Client: The target is a putative pre-16S rRNA nuclease from the Terrabacteria group, and the binder is an antibody Fv.

Target: MRILGIDYGNKRVGIAVSDALGWTAQPLTTLKQQGHQKLLAEIKEYIEKYQVEKIVVGMPYSMDGSRGKRAEITQAFINFLENNLAIPVEIQDERLTTSQAENILLEADLSRKDRKDVIDKVAAALILQSYLDLNN

Starting design: VH: QVQLKESGPGLVQPSQTLSLTCTVSGFWNVFDVINWVRQATGRGLEWMGGVLYSGRTAYNSALKSRLTITRDTSKSQVFLKMHSLQSEDTATYYCARVNHLYIDLAGTFDAWGQGTTVTVSS VL: DIQMTQSPASLSASLGETVTIECRASEDIDNKLAWYQQKPGKSPQLLIYNANNLFTGVPSRFSGSGSGTQYSLKINSLQSEDVASYFCQHAPPLSTTFGGGTKLELK

How does it sit?

Consultant: The structures are predictions, and computation also decides whether a change strengthens, weakens or maintains binding. H: and L: mark the heavy and light chains, each numbered sequentially, and target residues have no prefix.

In CDR-H1, H:F31 rests against the nonpolar helix residues I104, V122, A125 and L126, flanked by H:F27, H:N29 and H:V30. CDR-H2 meets the loop residue W23 through H:L52, H:R56 and H:A58, while D133 takes a hydrogen bond from H:S54 and a salt bridge from H:R56. CDR-H3 reaches T24 through Q26, plus I104 and V122. In CDR-L3, L:P93 touches D19, and L:L94 touches L21 and W23.

Client: What happens with H:V33I, H:A58G and H:Y102N?

Consultant: Computed binding goes down sharply. Glycine gives up the alanine's contact with W23, while the other two positions only graze the target before and after. The antibody shifts, and H:L52 slides from W23 to T24. No single change can be blamed.

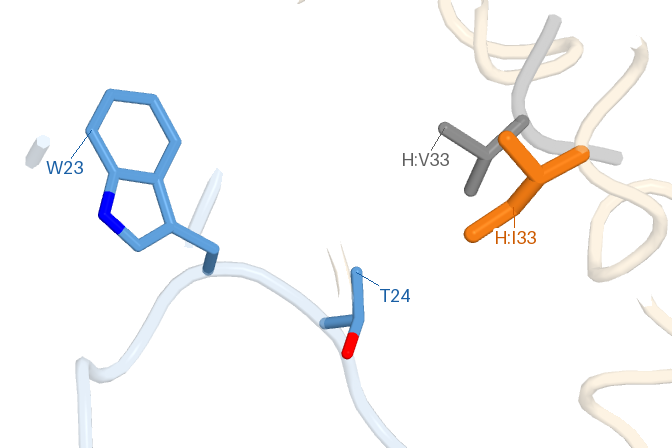
H:V33I near target W23 and T24, with the old side chain gray, the new one orange and the target's residues blue. Dashes in these pictures mark polar contacts in a single prediction; the text follows the consensus of the predictions, so the two can differ.

Client: And H:T57A with L:K32E?

Consultant: Computed binding goes up, making this the incumbent, and both changes carry forward. The contacts do not explain it: H:57 skims W23 either way, and L:32 has no lasting contact with either charge.

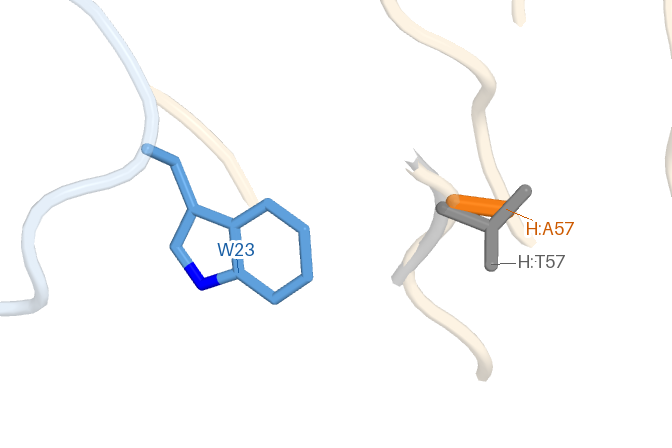
H:T57A beside target W23.

Client: What about H:F27V and H:R56W?

Consultant: Computed binding goes far down, with no reliable pose. H:F27 lies against E107 in the incumbent, and H:R56 bonds to the G22 backbone and pairs with D133. Valine has less reach and tryptophan no charge, so either could be costly.

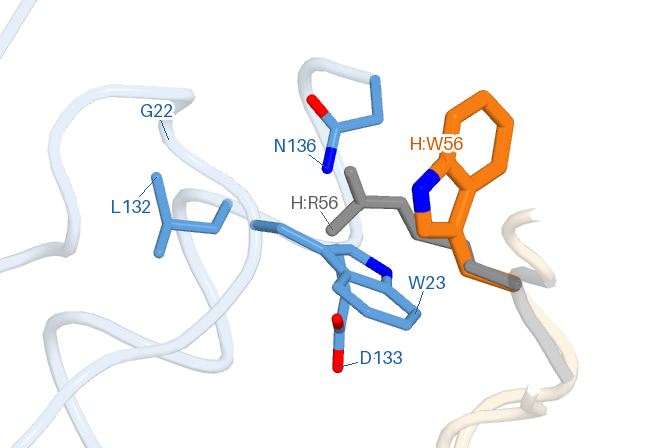
H:R56W with target G22, W23, L132, D133 and N136.

Client: How do H:F31I, H:L52I, H:S54T and H:A58S fare?

Consultant: They send computed binding well down. H:I31 keeps only I104 from the phenylalanine's broad patch, and its CDR-H1 neighbours lose contacts too. The CDR-H2 replacements still meet W23 and D133, which points to the missing ring as the likeliest cause.

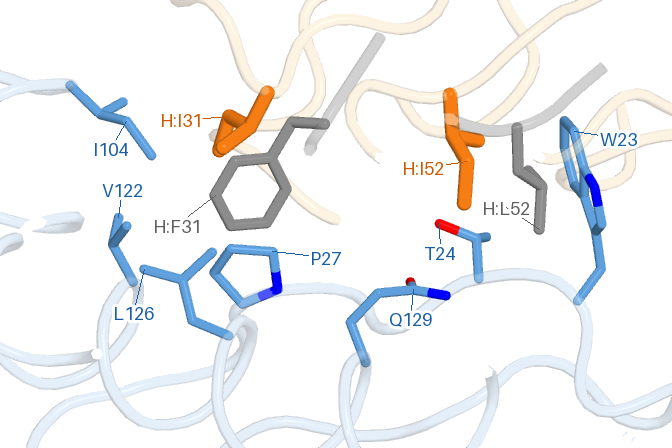
H:F31I and H:L52I amid target W23, I104, V122, L126 and Q129.

Client: Take H:A57V, H:H100Y, H:I103A and H:A106P.

Consultant: Computed binding holds about level, so the incumbent stays. Tyrosine at H:100 trades a hydrogen bond to the A25 backbone for one to Q129 and lies along T24 to Q26. H:A103 lets go of Q26, while H:57 and H:106 keep their contacts. Gains and losses may cancel.

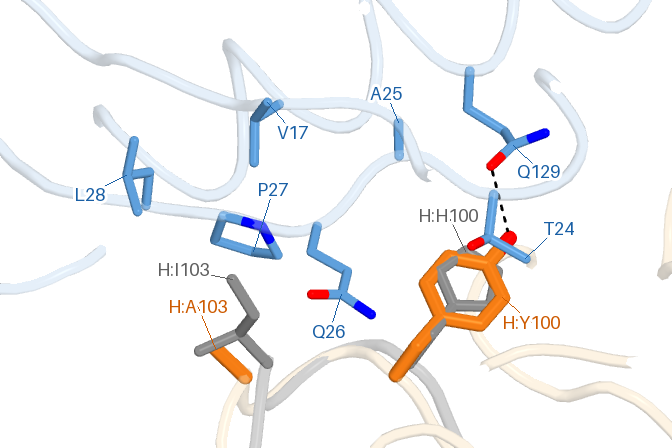
H:H100Y and H:I103A near target T24, A25, Q26, P27 and Q129.

Client: What of H:F27W, H:L101F, H:Y102T and L:P93L?

Consultant: Computed binding goes down steeply, and the placement becomes uncertain. Larger side chains replace those touching E107, V122 and D19, so crowding is plausible. H:Y102 has no stable contact to lose.

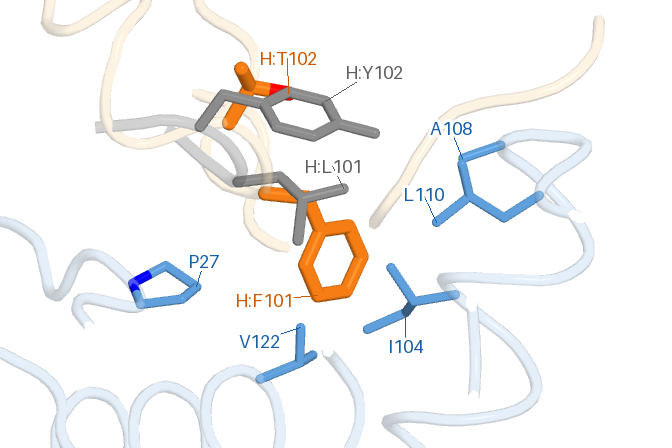
H:L101F and H:Y102T laid onto the incumbent's pose, near target I104, A108 and V122.

Client: Suppose we make H:N29A, H:L52Y, H:A57P and H:I103V.

Consultant: Down goes computed binding, by a wide margin and without a trustworthy pose. Alanine cannot make the side-chain hydrogen bond that H:N29 can offer E107. Tyrosine adds bulk where H:L52 meets W23, proline constrains the same loop, and valine shortens the side chain on Q26. Their effects cannot be separated.

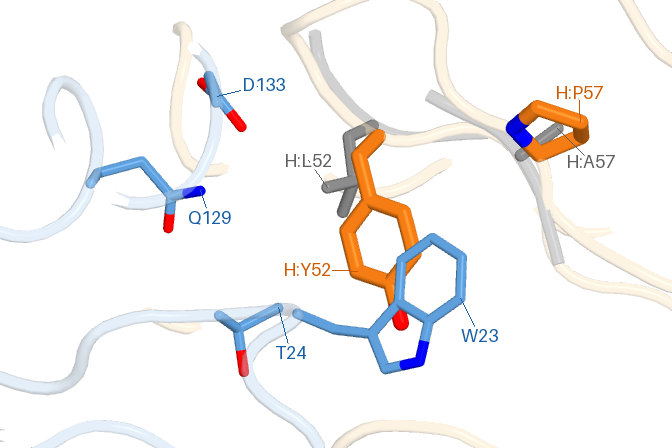
H:L52Y and H:A57P overlaid on the incumbent's pose, with target W23, T24, Q129 and D133.

Client: And H:Y102M, H:A106L and L:L94I?

Consultant: Computed binding is essentially unchanged, and none is kept. H:102 stays clear of the target, H:106 still meets Q26, and L:94 still meets W23. The salt bridge from H:R56 to D133 disappears, which suggests it is dispensable.

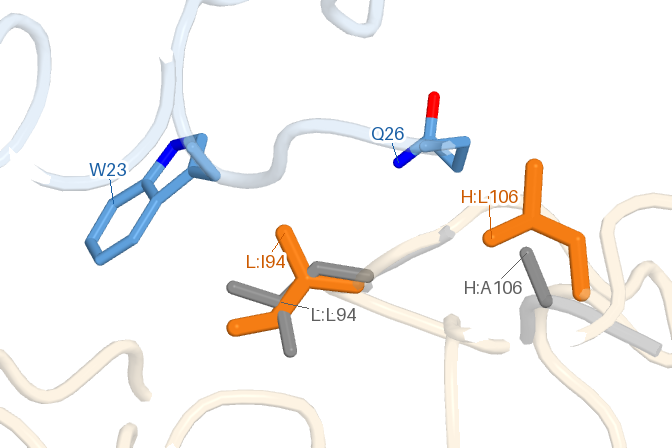
L:L94I and H:A106L with target W23 and Q26.

Client: What do H:L52E and H:Y102H do?

Consultant: They take computed binding a long way down, leaving no dependable pose. Glutamate puts a charge where leucine covers the W23 ring, with acidic D133 nearby. That seems the likelier problem, since H:Y102 makes no firm contact.

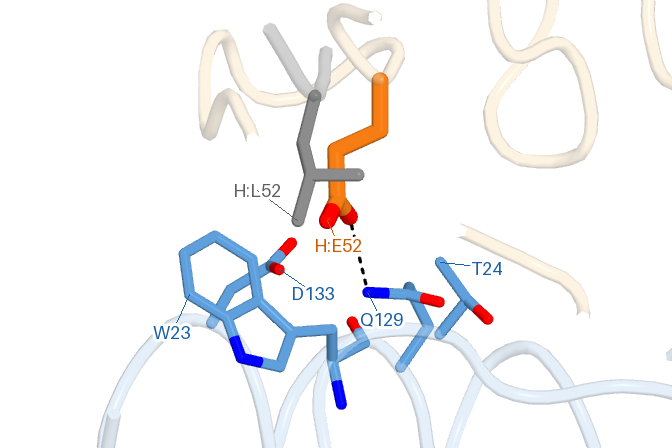
H:L52E among target W23, T24, Q129 and D133.

Client: How about H:F27Y, H:S54D, L:P93T and L:L94P?

Consultant: Computed binding goes down heavily, and the pose is unresolved. Aspartate may repel D133, the serine's hydrogen-bond partner. Moving the CDR-L3 proline could also disturb the contacts with D19 and W23, and the ring on E107 gains a hydroxyl.

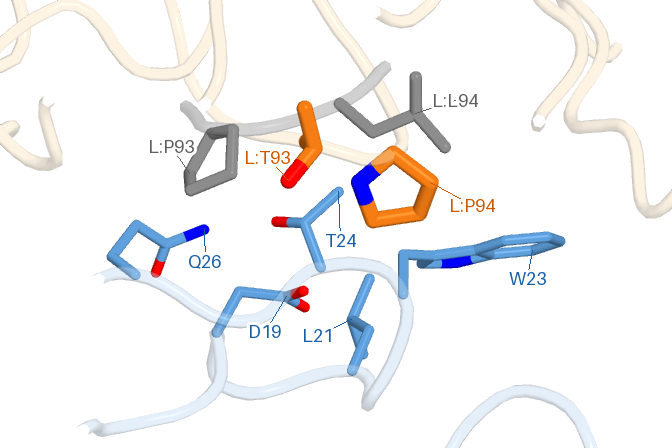
L:P93T and L:L94P placed on the incumbent's pose, near target D19, L21 and W23.

Client: Consider H:F27M, H:L101T and H:I103V.

Consultant: The drop in computed binding is large, with no credible placement. The ring on E107 is removed, and the side chains on V122 and Q26 shrink. Polar threonine probably suits V122 less well than leucine does.

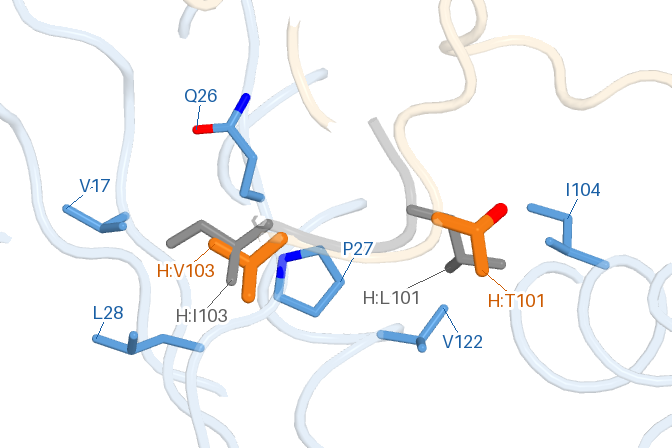
H:I103V and H:L101T superimposed on the incumbent's pose, with target Q26, P27, I104 and V122.

Client: What follows from H:F31T, H:A58S, H:H100N and L:L94T?

Consultant: Computed binding goes down greatly. H:T31 only brushes the patch that phenylalanine covers, H:N100 lacks the bond to the A25 backbone, and L:T94 loosens from W23, though H:S58 stays on it. Small polar residues appear to cover too little of these surfaces.

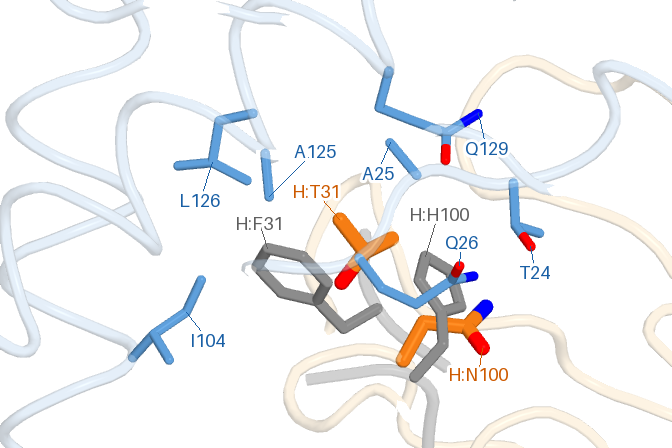
H:F31T and H:H100N with target T24, A25, I104, A125 and L126.

Client: And H:I103P, H:A106V and L:L94M?

Consultant: With these, computed binding goes up, and all three enter the incumbent. H:P103 eases off Q26, while H:V106 stays on it and L:M94 stays on W23. H:F27 gains N103 and I104, and H:R56 loses its salt bridge. Proline may steady CDR-H3, but no change is tested alone.

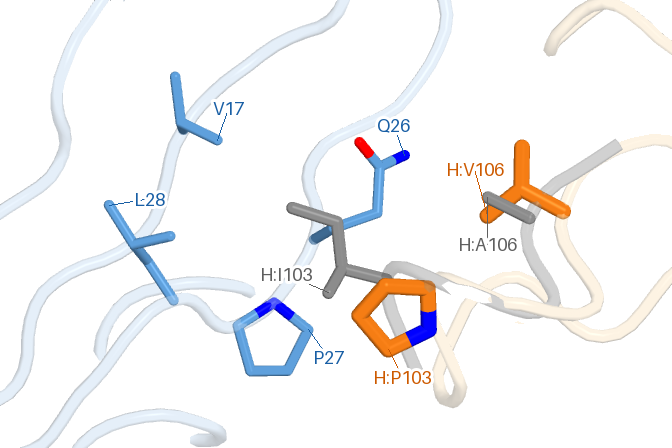
H:I103P and H:A106V near target V17, Q26, P27 and L28.

Client: What about H:A57P, H:Y102R and L:P93S?

Consultant: Computed binding goes far down, and no pose is convincing. The outgoing H:A57 and H:Y102 only skim W23 and A108, while L:P93 rests on D19. Adding one proline and removing another may reshape both loops.

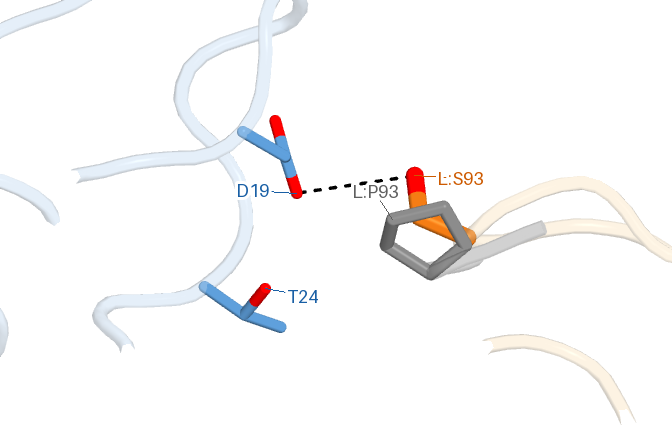
L:P93S beside target D19 and T24.

Client: How do H:W28F, H:V33I, H:A58G and H:V98S come out?

Consultant: Computed binding goes up, and the incumbent takes all four. H:28 and H:98 make no regular contact, H:I33 grazes T24, and H:G58 relaxes its contact with W23. H:H100 switches its hydrogen bond from A25 to Q129, and L:P93 gains T24, so the benefit may be indirect. H:V33I and H:A58G also appear in the first design, whose loss therefore seems due to H:Y102N or the different background.

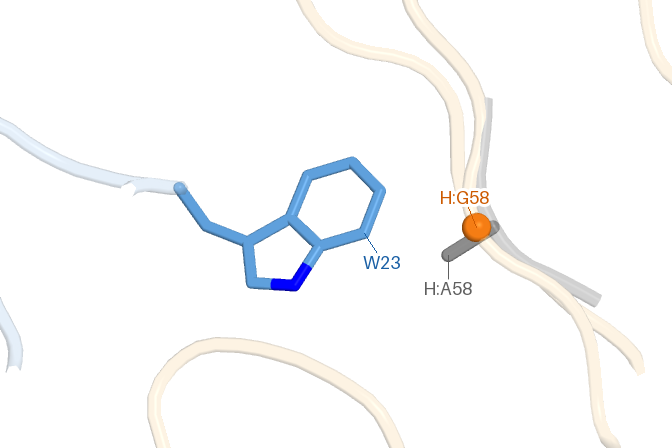
H:A58G next to target W23.

Client: Take H:S54E, H:A57Y, H:G58M and L:P93Q.

Consultant: Computed binding goes down severely, with no clear pose. An acid again replaces the serine bonded to D133, bulky residues replace small ones beside W23, and the proline on D19 and T24 is lost. Repulsion, crowding or loop shape could each contribute.

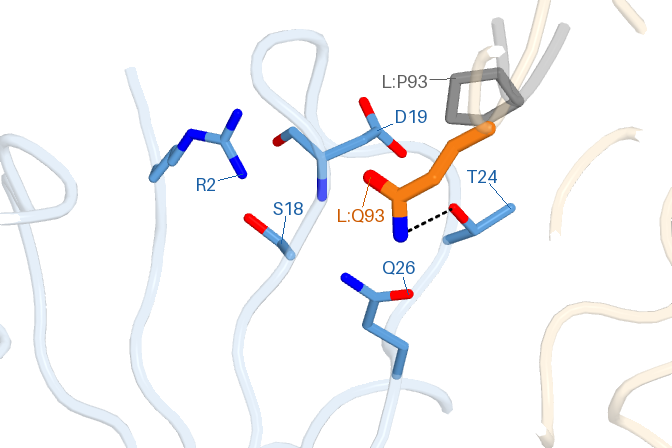
L:P93Q with target R2, S18, D19, T24 and Q26.

Client: And H:F27N, H:F31Y, H:I33T and H:R56F?

Consultant: They bring computed binding far down, and the pose is again uncertain. H:27 loses its ring on I104 and E107, H:31 brings a hydroxyl to a nonpolar patch, and H:56 loses the arginine that bonds to G22. H:I33, which only grazes T24, seems a lesser suspect.

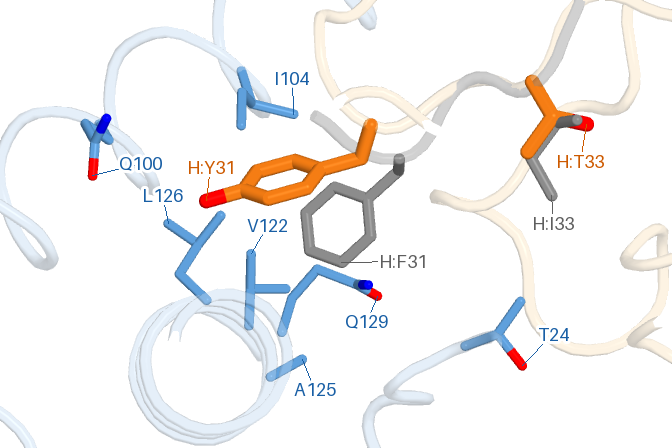
H:F31Y and H:I33T laid onto the incumbent's pose, near target T24, I104, V122, A125 and L126.

Client: Which design is best overall?

Consultant: The incumbent, with H:W28F, H:V33I, H:T57A, H:A58G, H:V98S, H:I103P, H:A106V, L:K32E and L:L94M. Its computed binding is far above that of the start, and its interface is predicted with confidence.

Final design: VH: QVQLKESGPGLVQPSQTLSLTCTVSGFFNVFDIINWVRQATGRGLEWMGGVLYSGRAGYNSALKSRLTITRDTSKSQVFLKMHSLQSEDTATYYCARSNHLYPDLVGTFDAWGQGTTVTVSS VL: DIQMTQSPASLSASLGETVTIECRASEDIDNELAWYQQKPGKSPQLLIYNANNLFTGVPSRFSGSGSGTQYSLKINSLQSEDVASYFCQHAPPMSTTFGGGTKLELK

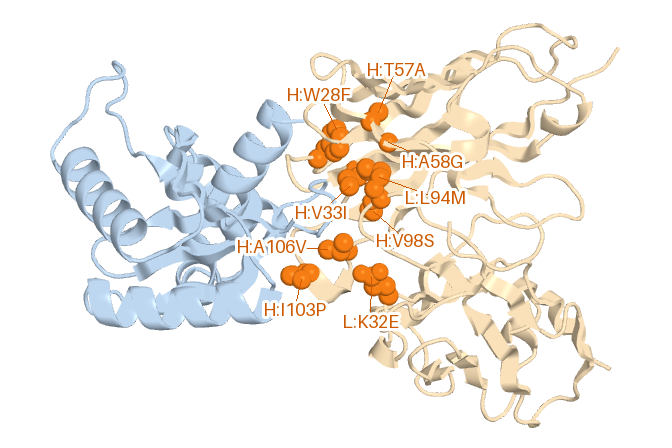
The whole final complex, with the target pale blue, the binder pale orange and side chains that differ from the start as orange spheres.

Client: What does this target want from a binder?

Consultant: The predictions favor nonpolar cover on the helices: phenylalanine at H:31 against I104, V122, A125 and L126, phenylalanine at H:27 against I104 and E107, and leucine at H:101 against V122. At W23 they favor leucine at H:52, a sizeable nonpolar residue at L:94, and arginine at H:56, which bonds to G22 and apparently need not keep its salt bridge. Serine at H:54 serves D133, histidine or tyrosine at H:100 reaches Q129, and proline at L:93 sits on D19 and T24.

They disfavor acids at H:52 or H:54, small polar residues on the nonpolar contacts, and replacement of either phenylalanine, H:R56 or L:P93. The predicted gains come mostly from changes around the edges that leave these anchors in place. Since every design combines changes, each preference remains an inference.